What a binder needs to hold on to RimM

The target here is RimM, the ribosome maturation factor, from Borreliella afzelii. The binder is a 77-residue miniprotein, altered a few residues at a time.

Target sequence: MFIKGVILSSYGVNGYARIKSISNNFCDFINLKNNKVLLKKSNGFAIEVKVIDVNIKSNSLFLKFEGIDAPESVKPLIGFELWVDDSLASSLKEGEYYLGKLIGYTIVNDNRKLGEVVAFFEYLNNVFLEVKVGIKFFFIPFLSIYIGNIDAREKTIELKVLDLLR

Starting binder sequence: MRRRRRSRRDRPYSVVSLDGDFLDYDLTKREAEEVAKDYLRERGFTDFYFDEVRPGVEFVNDDVVIMRTREARRRRR

Predicted starting complex, target first:
Amino acid sequence: MFIKGVILSSYGVNGYARIKSISNNFCDFINLKNNKVLLKKSNGFAIEVKVIDVNIKSNSLFLKFEGIDAPESVKPLIGFELWVDDSLASSLKEGEYYLGKLIGYTIVNDNRKLGEVVAFFEYLNNVFLEVKVGIKFFFIPFLSIYIGNIDAREKTIELKVLDLLR
Amino acid sequence: MRRRRRSRRDRPYSVVSLDGDFLDYDLTKREAEEVAKDYLRERGFTDFYFDEVRPGVEFVNDDVVIMRTREARRRRR
């Protein structure tokens, strides 16, 4: 078991918790989805909980735990340490790690900067990027019809269909 | 066109299929629902199940996705 994070606050109305990452890496948390972790208080025993969602934004990390469904259930857990089994260290699949790295990438078309990836989510094996363009937020399905070249050195993603940003 | 009679904020919806078809944009919610239903009717569906999986993202029969563009609150452009 090793410490991976700390619960900082309640977020939203559905029982999400904002997490401090000990490593300052948010992408390492993606492989916790559908796995059990321990929430430990400094003075005693841990509560074993299942992580059911990992939501990564450009400067924030949120986890949802099975059975913790409201802010009043998260608030008593503020300050608890998030501990994971050693078997979960660096077990992130390449695809999942890759998606987490895309947060903060610049959306480009024809060498023009259009916006920034601020989040992603997956539902029924379909990935969506959330992109901020000025004051607007758009969803882009992560499909090759819409997504072109991804440049890890320049941290850019080519968008092939501009109508998605209407 | 109908979008000319409404504010831009009333037409923030786009519709795609998970097969990769971009169906339409600049829609009201009602228009987006009809676009999704029409697409599914052509494929033999007669019942429609709407599941809002997160704010602004709604799946229809797990095959079509209605997406809402949102804006940050006022104060800036």

Nothing below was measured: the structures are predicted, and each effect comes from comparing a structure prediction model's interface scores. Whether any of these proteins binds in reality is unknown.

The site on the target is a strand surface rich in aromatic residues: F121, Y123, F128, F137, F138 and F139. Around it lie charged residues (E130, K132, K136) and a second patch formed by Y146, D163, L164 and R166. In the starting model, the binder's V53, V57, F59, V65 and M67 cover the aromatic strands, while F22, Y25 and D26 meet the second patch. R70 forms a salt bridge with E130, and the backbones of R70 and A72 hydrogen-bond with those of F137 and I135. This design is the first parent, and each mutant is compared with the best design so far.

The binder's Y25 sits in a loop, against the target's D163 and R166. If we make Y25→F, do we lose affinity?

Prediction: No, affinity is kept, at about the parent's level. F25 still packs on D163, though its contact with R166 is gone. The ring remains and only a hydroxyl is lost, which may be why so little changes. The parent stays as it was.

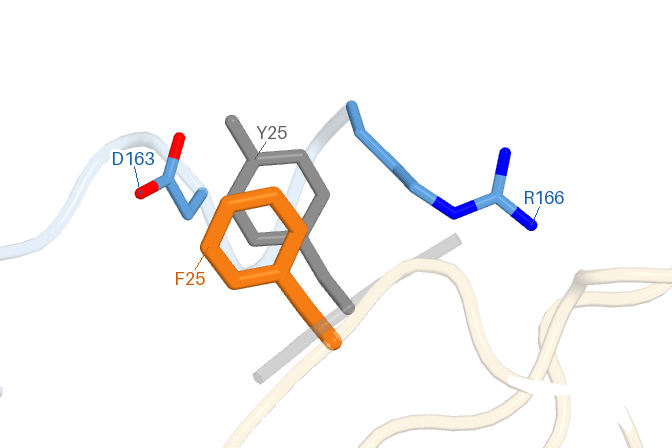
Y25→F in close-up, with the old side chain gray, the new one orange and the target's D163 and R166 blue. Each close-up shows one of several predicted models, with close polar atoms joined by dashes; some don't hold up in repeat predictions, and the text doesn't count them.

R8 lies in a loop near the target's K136, a pairing of like charges. V16 makes only slight contact with the target, V57 packs on F121 and F139, and F59 packs on Y123 and F128. Is the R8→I + V16→L + V57→A + F59→Y variant worse at binding the target than the parent?

Prediction: Yes, it is much worse. The model gives no placement it trusts, so the new contacts can't be read. One plausible factor is V57→A, which removes bulk facing two phenylalanines, but four mutations came together and none can be singled out. The parent is unchanged.

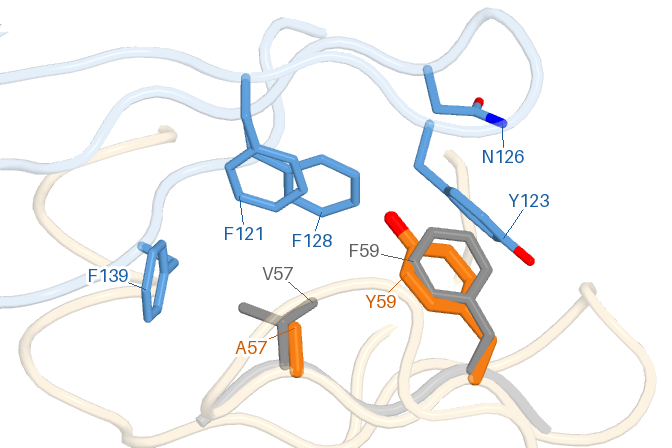
F59→Y and V57→A near the target's F121, Y123, N126, F128 and F139, with the mutant laid onto the parent's pose.

R70, in a loop, pairs with the target's E130, packs on F137 and shares a backbone hydrogen bond with it. V65 packs on F128, and R8 is still close to K136. Rate R8→Y + V65→I + R70→N: helps, hurts, or neutral?

Prediction: Hurts. I65 still packs on F128, and Y8 only grazes K136. N70 keeps the backbone hydrogen bond but not the salt bridge, since asparagine carries no charge. That loss may contribute, though the trial doesn't isolate it. The mutant is set aside.

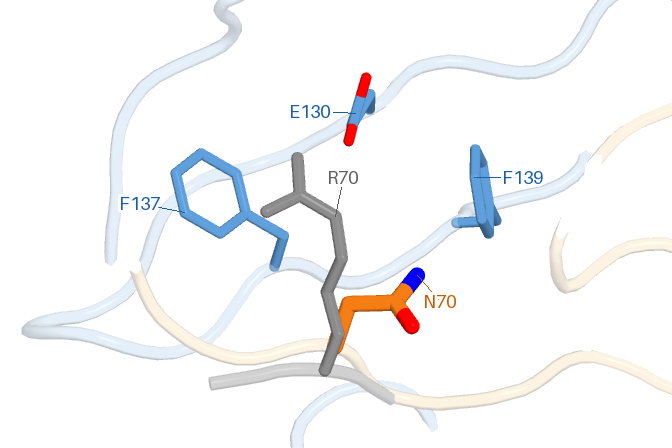
R70→N beside the target's E130, F137 and F139.

Now R8 alone, with its positive charge near the target's K136. Is the R8→K variant a weaker or stronger partner for the target?

Prediction: Apparently neither. K8 has no steady contact with the target. Lysine keeps the positive charge, so the swap probably alters little. The parent carries on unchanged.

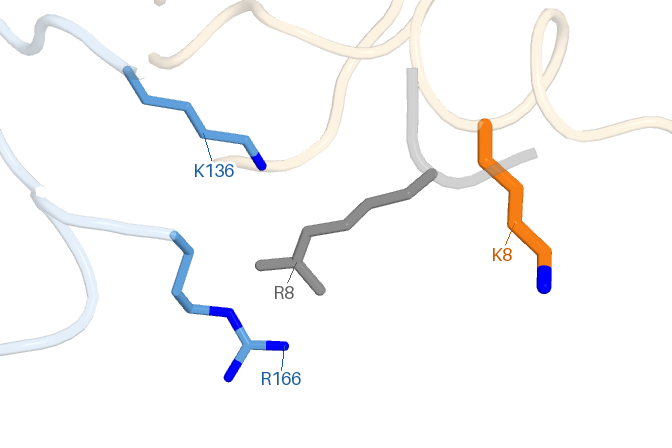
R8→K near the target's K136 and R166.

T69 is a loop residue that packs on the target's K136 and F138. Predict the direction in which T69→D shifts affinity for the target.

Prediction: Downward; affinity likely drops. Yet D69 forms a salt bridge with K136 and still packs on F138, and the binder's R54 gains a salt bridge with the target's D53. The contacts don't explain the loss. They do show that an added salt bridge need not mean a better predicted binder. T69 stays.

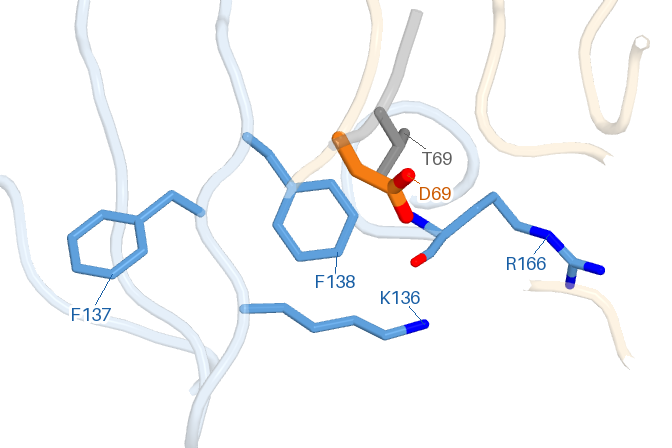
T69→D near the target's K136, F137, F138 and R166.

L18, in a loop, packs on the target's N126. P55 makes light contact with F139, and R8 sits near K136. If R8→E + L18→K + P55→E were made, would you call the result a stronger or weaker binder?

Prediction: Weaker, by a wide margin. No trustworthy pose emerges. Two of the changes put a charge where an uncharged side chain met the target, which may be costly, but the three effects can't be separated. None is carried forward.

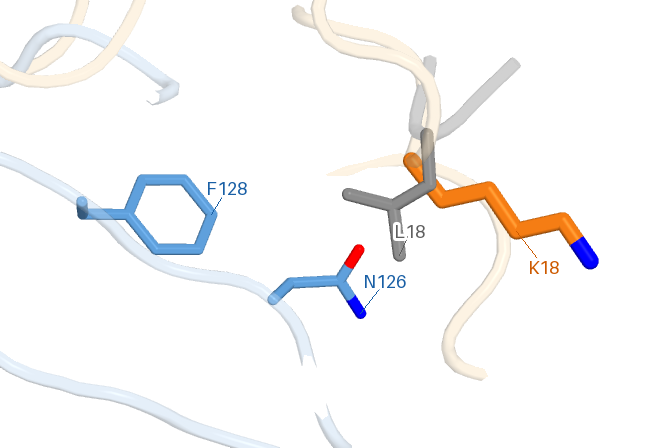
L18→K near the target's N126 and F128, with the mutant laid onto the parent's pose.

Y25 packs on D163 and R166, D26 forms a salt bridge with R166, and R70 forms one with E130. If we make Y25→N + D26→Y + R70→E, do we lose affinity?

Prediction: No, affinity is kept, at roughly the same level. N25 hydrogen-bonds to the backbone of D163 and packs on R166, while Y26 finds no steady contact. E70 keeps only its backbone bond to F137, and F22 no longer packs on Y146. Two salt bridges disappear without a net predicted cost, which the contacts don't explain. So the earlier loss with R70→N can't simply be blamed on the missing salt bridge. The parent remains.

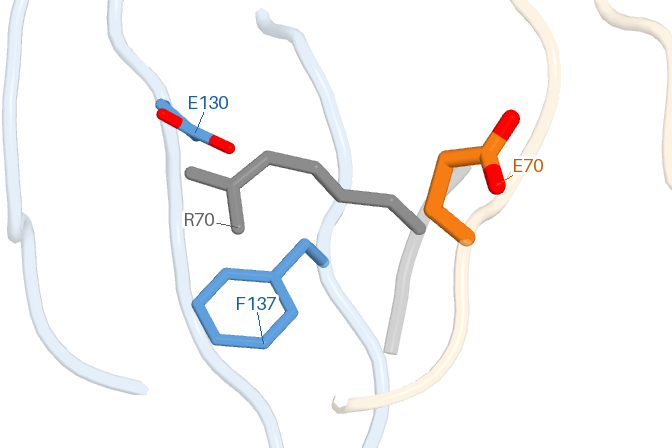
R70→E beside the target's E130 and F137.

F22 reaches the second patch from a loop, packing on the target's Y146, D163 and L164. L18 packs on N126, and V53, on a strand, packs on Y123. Is the L18→Y + F22→A + V53→L variant worse at binding the target than the parent?

Prediction: Yes, it is worse. The pose is too uncertain to read. F22→A strips away a large ring that touched three target residues, a likely but unisolated contributor. The parent is kept.

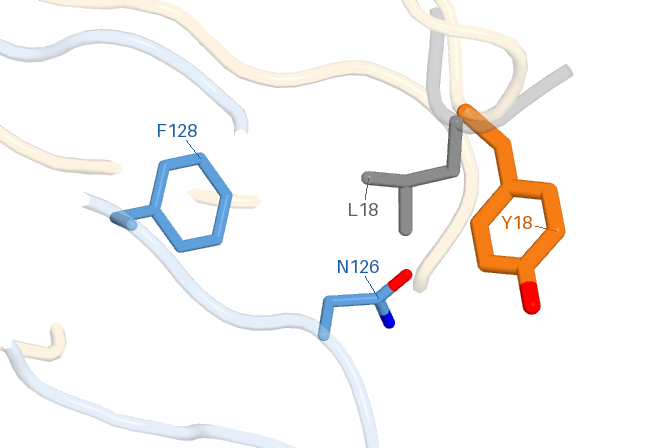
L18→Y near the target's N126 and F128, with the mutant laid onto the parent's pose.

D26 pairs with the target's R166, E71 packs on K136, and R68, on a strand, lightly touches F137 and F139. Rate D26→S + R68→P + E71→Q: helps, hurts, or neutral?

Prediction: Hurts. Again the modelled pose is not reliable. Proline fits poorly within a strand because its backbone nitrogen has no hydrogen to share, so R68→P is a reasonable suspect, though not a proven one. All three mutations are dropped.

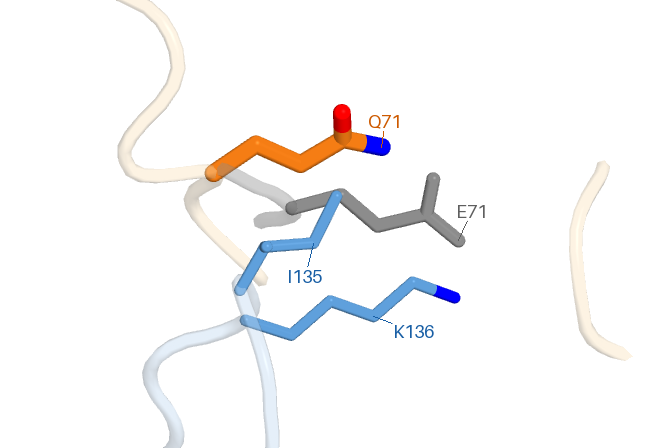
E71→Q near the target's I135 and K136.

G20 lies lightly against L143, I145 and Y146 of the target. R54 packs on F121, and M67 packs on F128, F139 and P141. Is the G20→D + R54→D + M67→Y variant a weaker or stronger partner for the target?

Prediction: Weaker, it appears. No confident placement comes out. Two mutations bring an acid to largely hydrophobic surroundings, a probable mismatch, but M67→Y changes as well and the blame can't be divided. The parent stands.

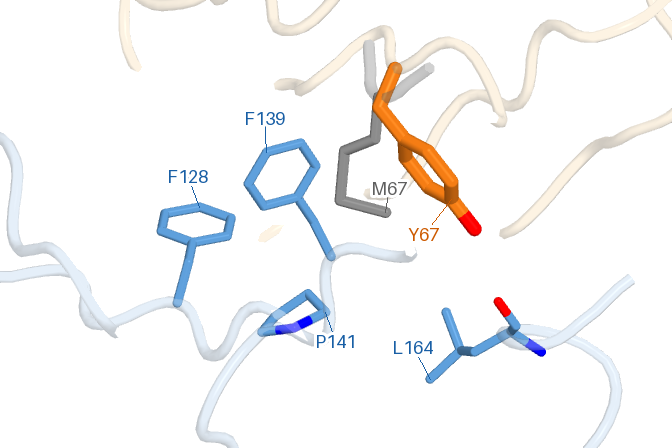
M67→Y near the target's F128, F139, P141 and L164, with the mutant laid onto the parent's pose.

G20 touches the second patch lightly, while F22 packs on Y146, D163 and L164. V57 packs on F121 and F139, and A72 packs on I135 and bonds to its backbone. Predict the direction in which G20→V + F22→L + V57→K + A72→G shifts affinity for the target.

Prediction: Downward, and steeply; affinity likely drops. The model offers no dependable pose. V57→K would set a charge against two phenylalanines, a likely problem, though four mutations are tangled together. Nothing is carried forward.

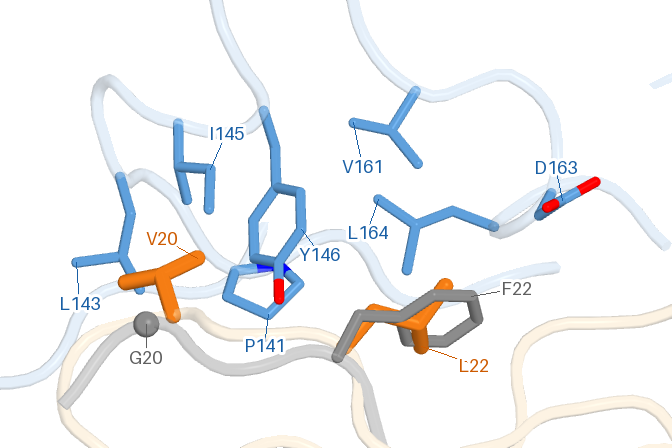
F22→L and G20→V near the target's P141, L143, I145, Y146, V161, D163 and L164, with the mutant laid onto the parent's pose.

R54 sits on a strand and packs on the target's F121. If R54→H alone were made, would you call the result a stronger or weaker binder?

Prediction: Stronger, by a large margin. H54 packs on both F121 and F139. Histidine's flat aromatic ring probably suits a phenylalanine surface better than arginine's long charged chain. As a single mutation, it earns the whole predicted gain. H54 joins the parent.

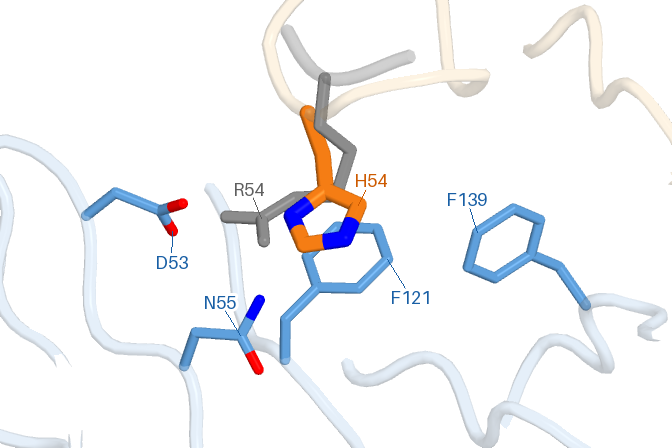
R54→H near the target's D53, N55, F121 and F139.

Next door, V53 packs on the target's Y123. If we make V53→Y, do we lose affinity?

Prediction: Yes, affinity falls. Y53 still packs on Y123, so the contact survives but the score does not. The larger side chain may simply fit less well here than compact valine. V53 stays.

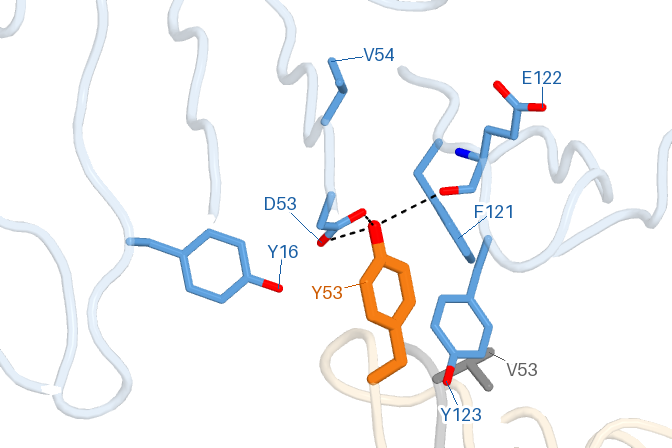
V53→Y near the target's Y16, D53, V54, F121, E122 and Y123.

L27 has no steady contact with the target. T69 packs on K136 and F138, and A72 shares a backbone hydrogen bond with I135. Is the L27→A + T69→S + A72→E variant worse at binding the target than the parent?

Prediction: No, it is better. E72 keeps the backbone bond, packs on I135 and F137, and forms a salt bridge with K132. S69 still packs on F138, and A27 touches nothing steadily. The new charge pairing at E72 is a likely contributor, but the trial doesn't isolate it. All three mutations enter the parent.

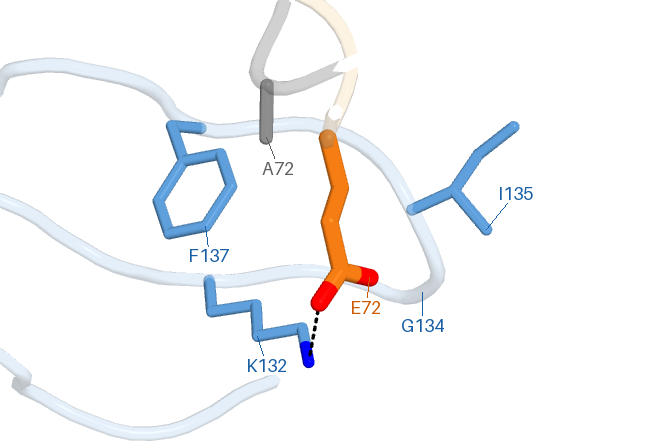
A72→E near the target's K132, G134, I135 and F137.

In this parent F22 packs on Y146, V161, D163 and L164, Y25 on D163 and R166, and E71 on K136. Rate F22→L + Y25→F + E71→D: helps, hurts, or neutral?

Prediction: Neutral. L22 loses the side-chain packing, but its backbone now hydrogen-bonds to Y146, as does that of G20. V16 shifts its packing from Y146 to P141, F25 keeps both contacts, and D71 forms a salt bridge with K136. Gains and losses may roughly cancel. The parent is unchanged.

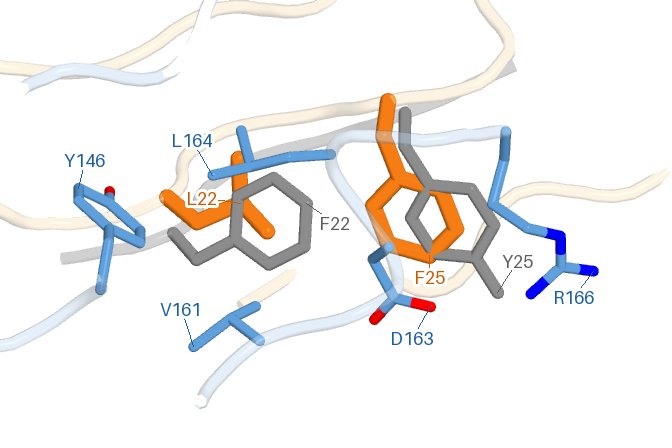
F22→L and Y25→F near the target's Y146, V161, D163, L164 and R166.

F22 and E71 start from the same contacts as before. D51 only grazes Y123, and R74 has no steady contact. Is the F22→L + D51→K + E71→D + R74→E variant a weaker or stronger partner for the target?

Prediction: Stronger, it appears. K51 hydrogen-bonds to Y123, the backbones of L22 and G20 bond to Y146, V16 moves from Y146 to P141, and R75 packs on E130. In exchange, E72 loses its salt bridge with K132, R70 stops packing on F137, and D71 makes only light contact with I135 and F137. K51's new bond may help, but the gain belongs to the set. All four mutations are carried forward.

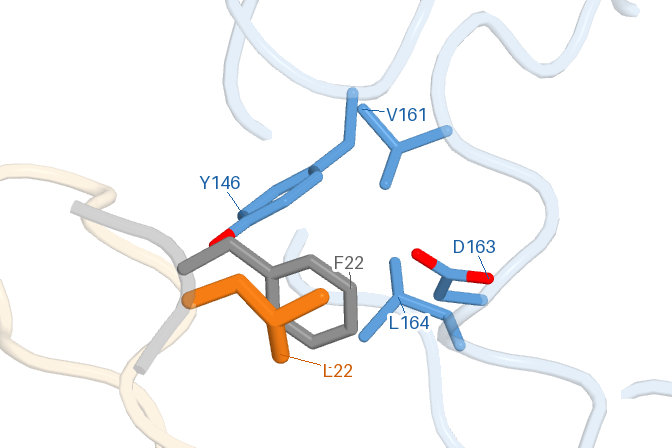
F22→L near the target's Y146, V161, D163 and L164.

R4, in the loop at the start of the chain, has no steady contact with the target. Predict the direction in which R4→K shifts affinity for the target.

Prediction: Neither direction; affinity likely unchanged. K4 doesn't settle against the target either, and the positive charge is preserved, so little should change. R4 stays.

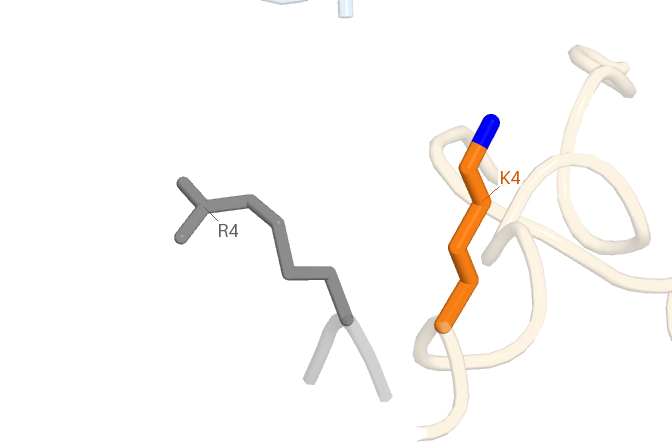
R4→K, with the old binder laid onto the new pose and no target residue close enough to be drawn.

The best design is therefore the parent carrying F22→L, L27→A, D51→K, R54→H, T69→S, E71→D, A72→E and R74→E. It is predicted to bind far better than the start, with a confident interface.

Final binder sequence: MRRRRRSRRDRPYSVVSLDGDLLDYDATKREAEEVAKDYLRERGFTDFYFKEVHPGVEFVNDDVVIMRSRDERERRR

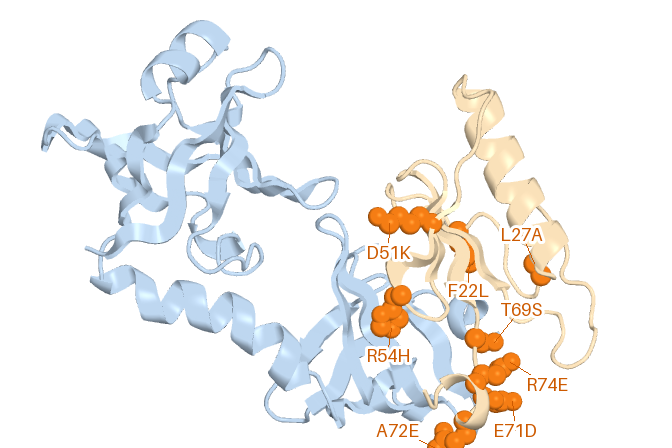
The whole final complex, with the target pale blue, the binder pale orange and the side chains that differ from the start shown as orange spheres.

What does this target want from a binder? The predictions favor a compact, mostly hydrophobic face against its aromatic strands. V53, V57, F59, V65 and M67 form its core. V53→Y is the one change there tested alone, and it hurts; replacements at the other four appear only in losing groups, so keeping them is sensible rather than proven. Position 54 gives the clearest lesson: an aromatic histidine is favored over arginine against F121 and F139.

At the edge, a small uncharged residue looks safer than an acid at position 69, while a glutamate at 72 and a lysine at 51 belong to improved sets. R70 pairs with E130 in the final model, but R70→E was tolerated in company, so that salt bridge may not be essential. Near the second patch, position 25 is forgiving, and leucine is acceptable at 22 in the later designs. L18 and G20 are best left alone, since their replacements occur only in losing groups. At position 8, lysine does as well as arginine, while the other replacements all came in losing sets.

Above all, the predictions caution against placing charge on the aromatic surface, and against judging a mutation by its contacts alone.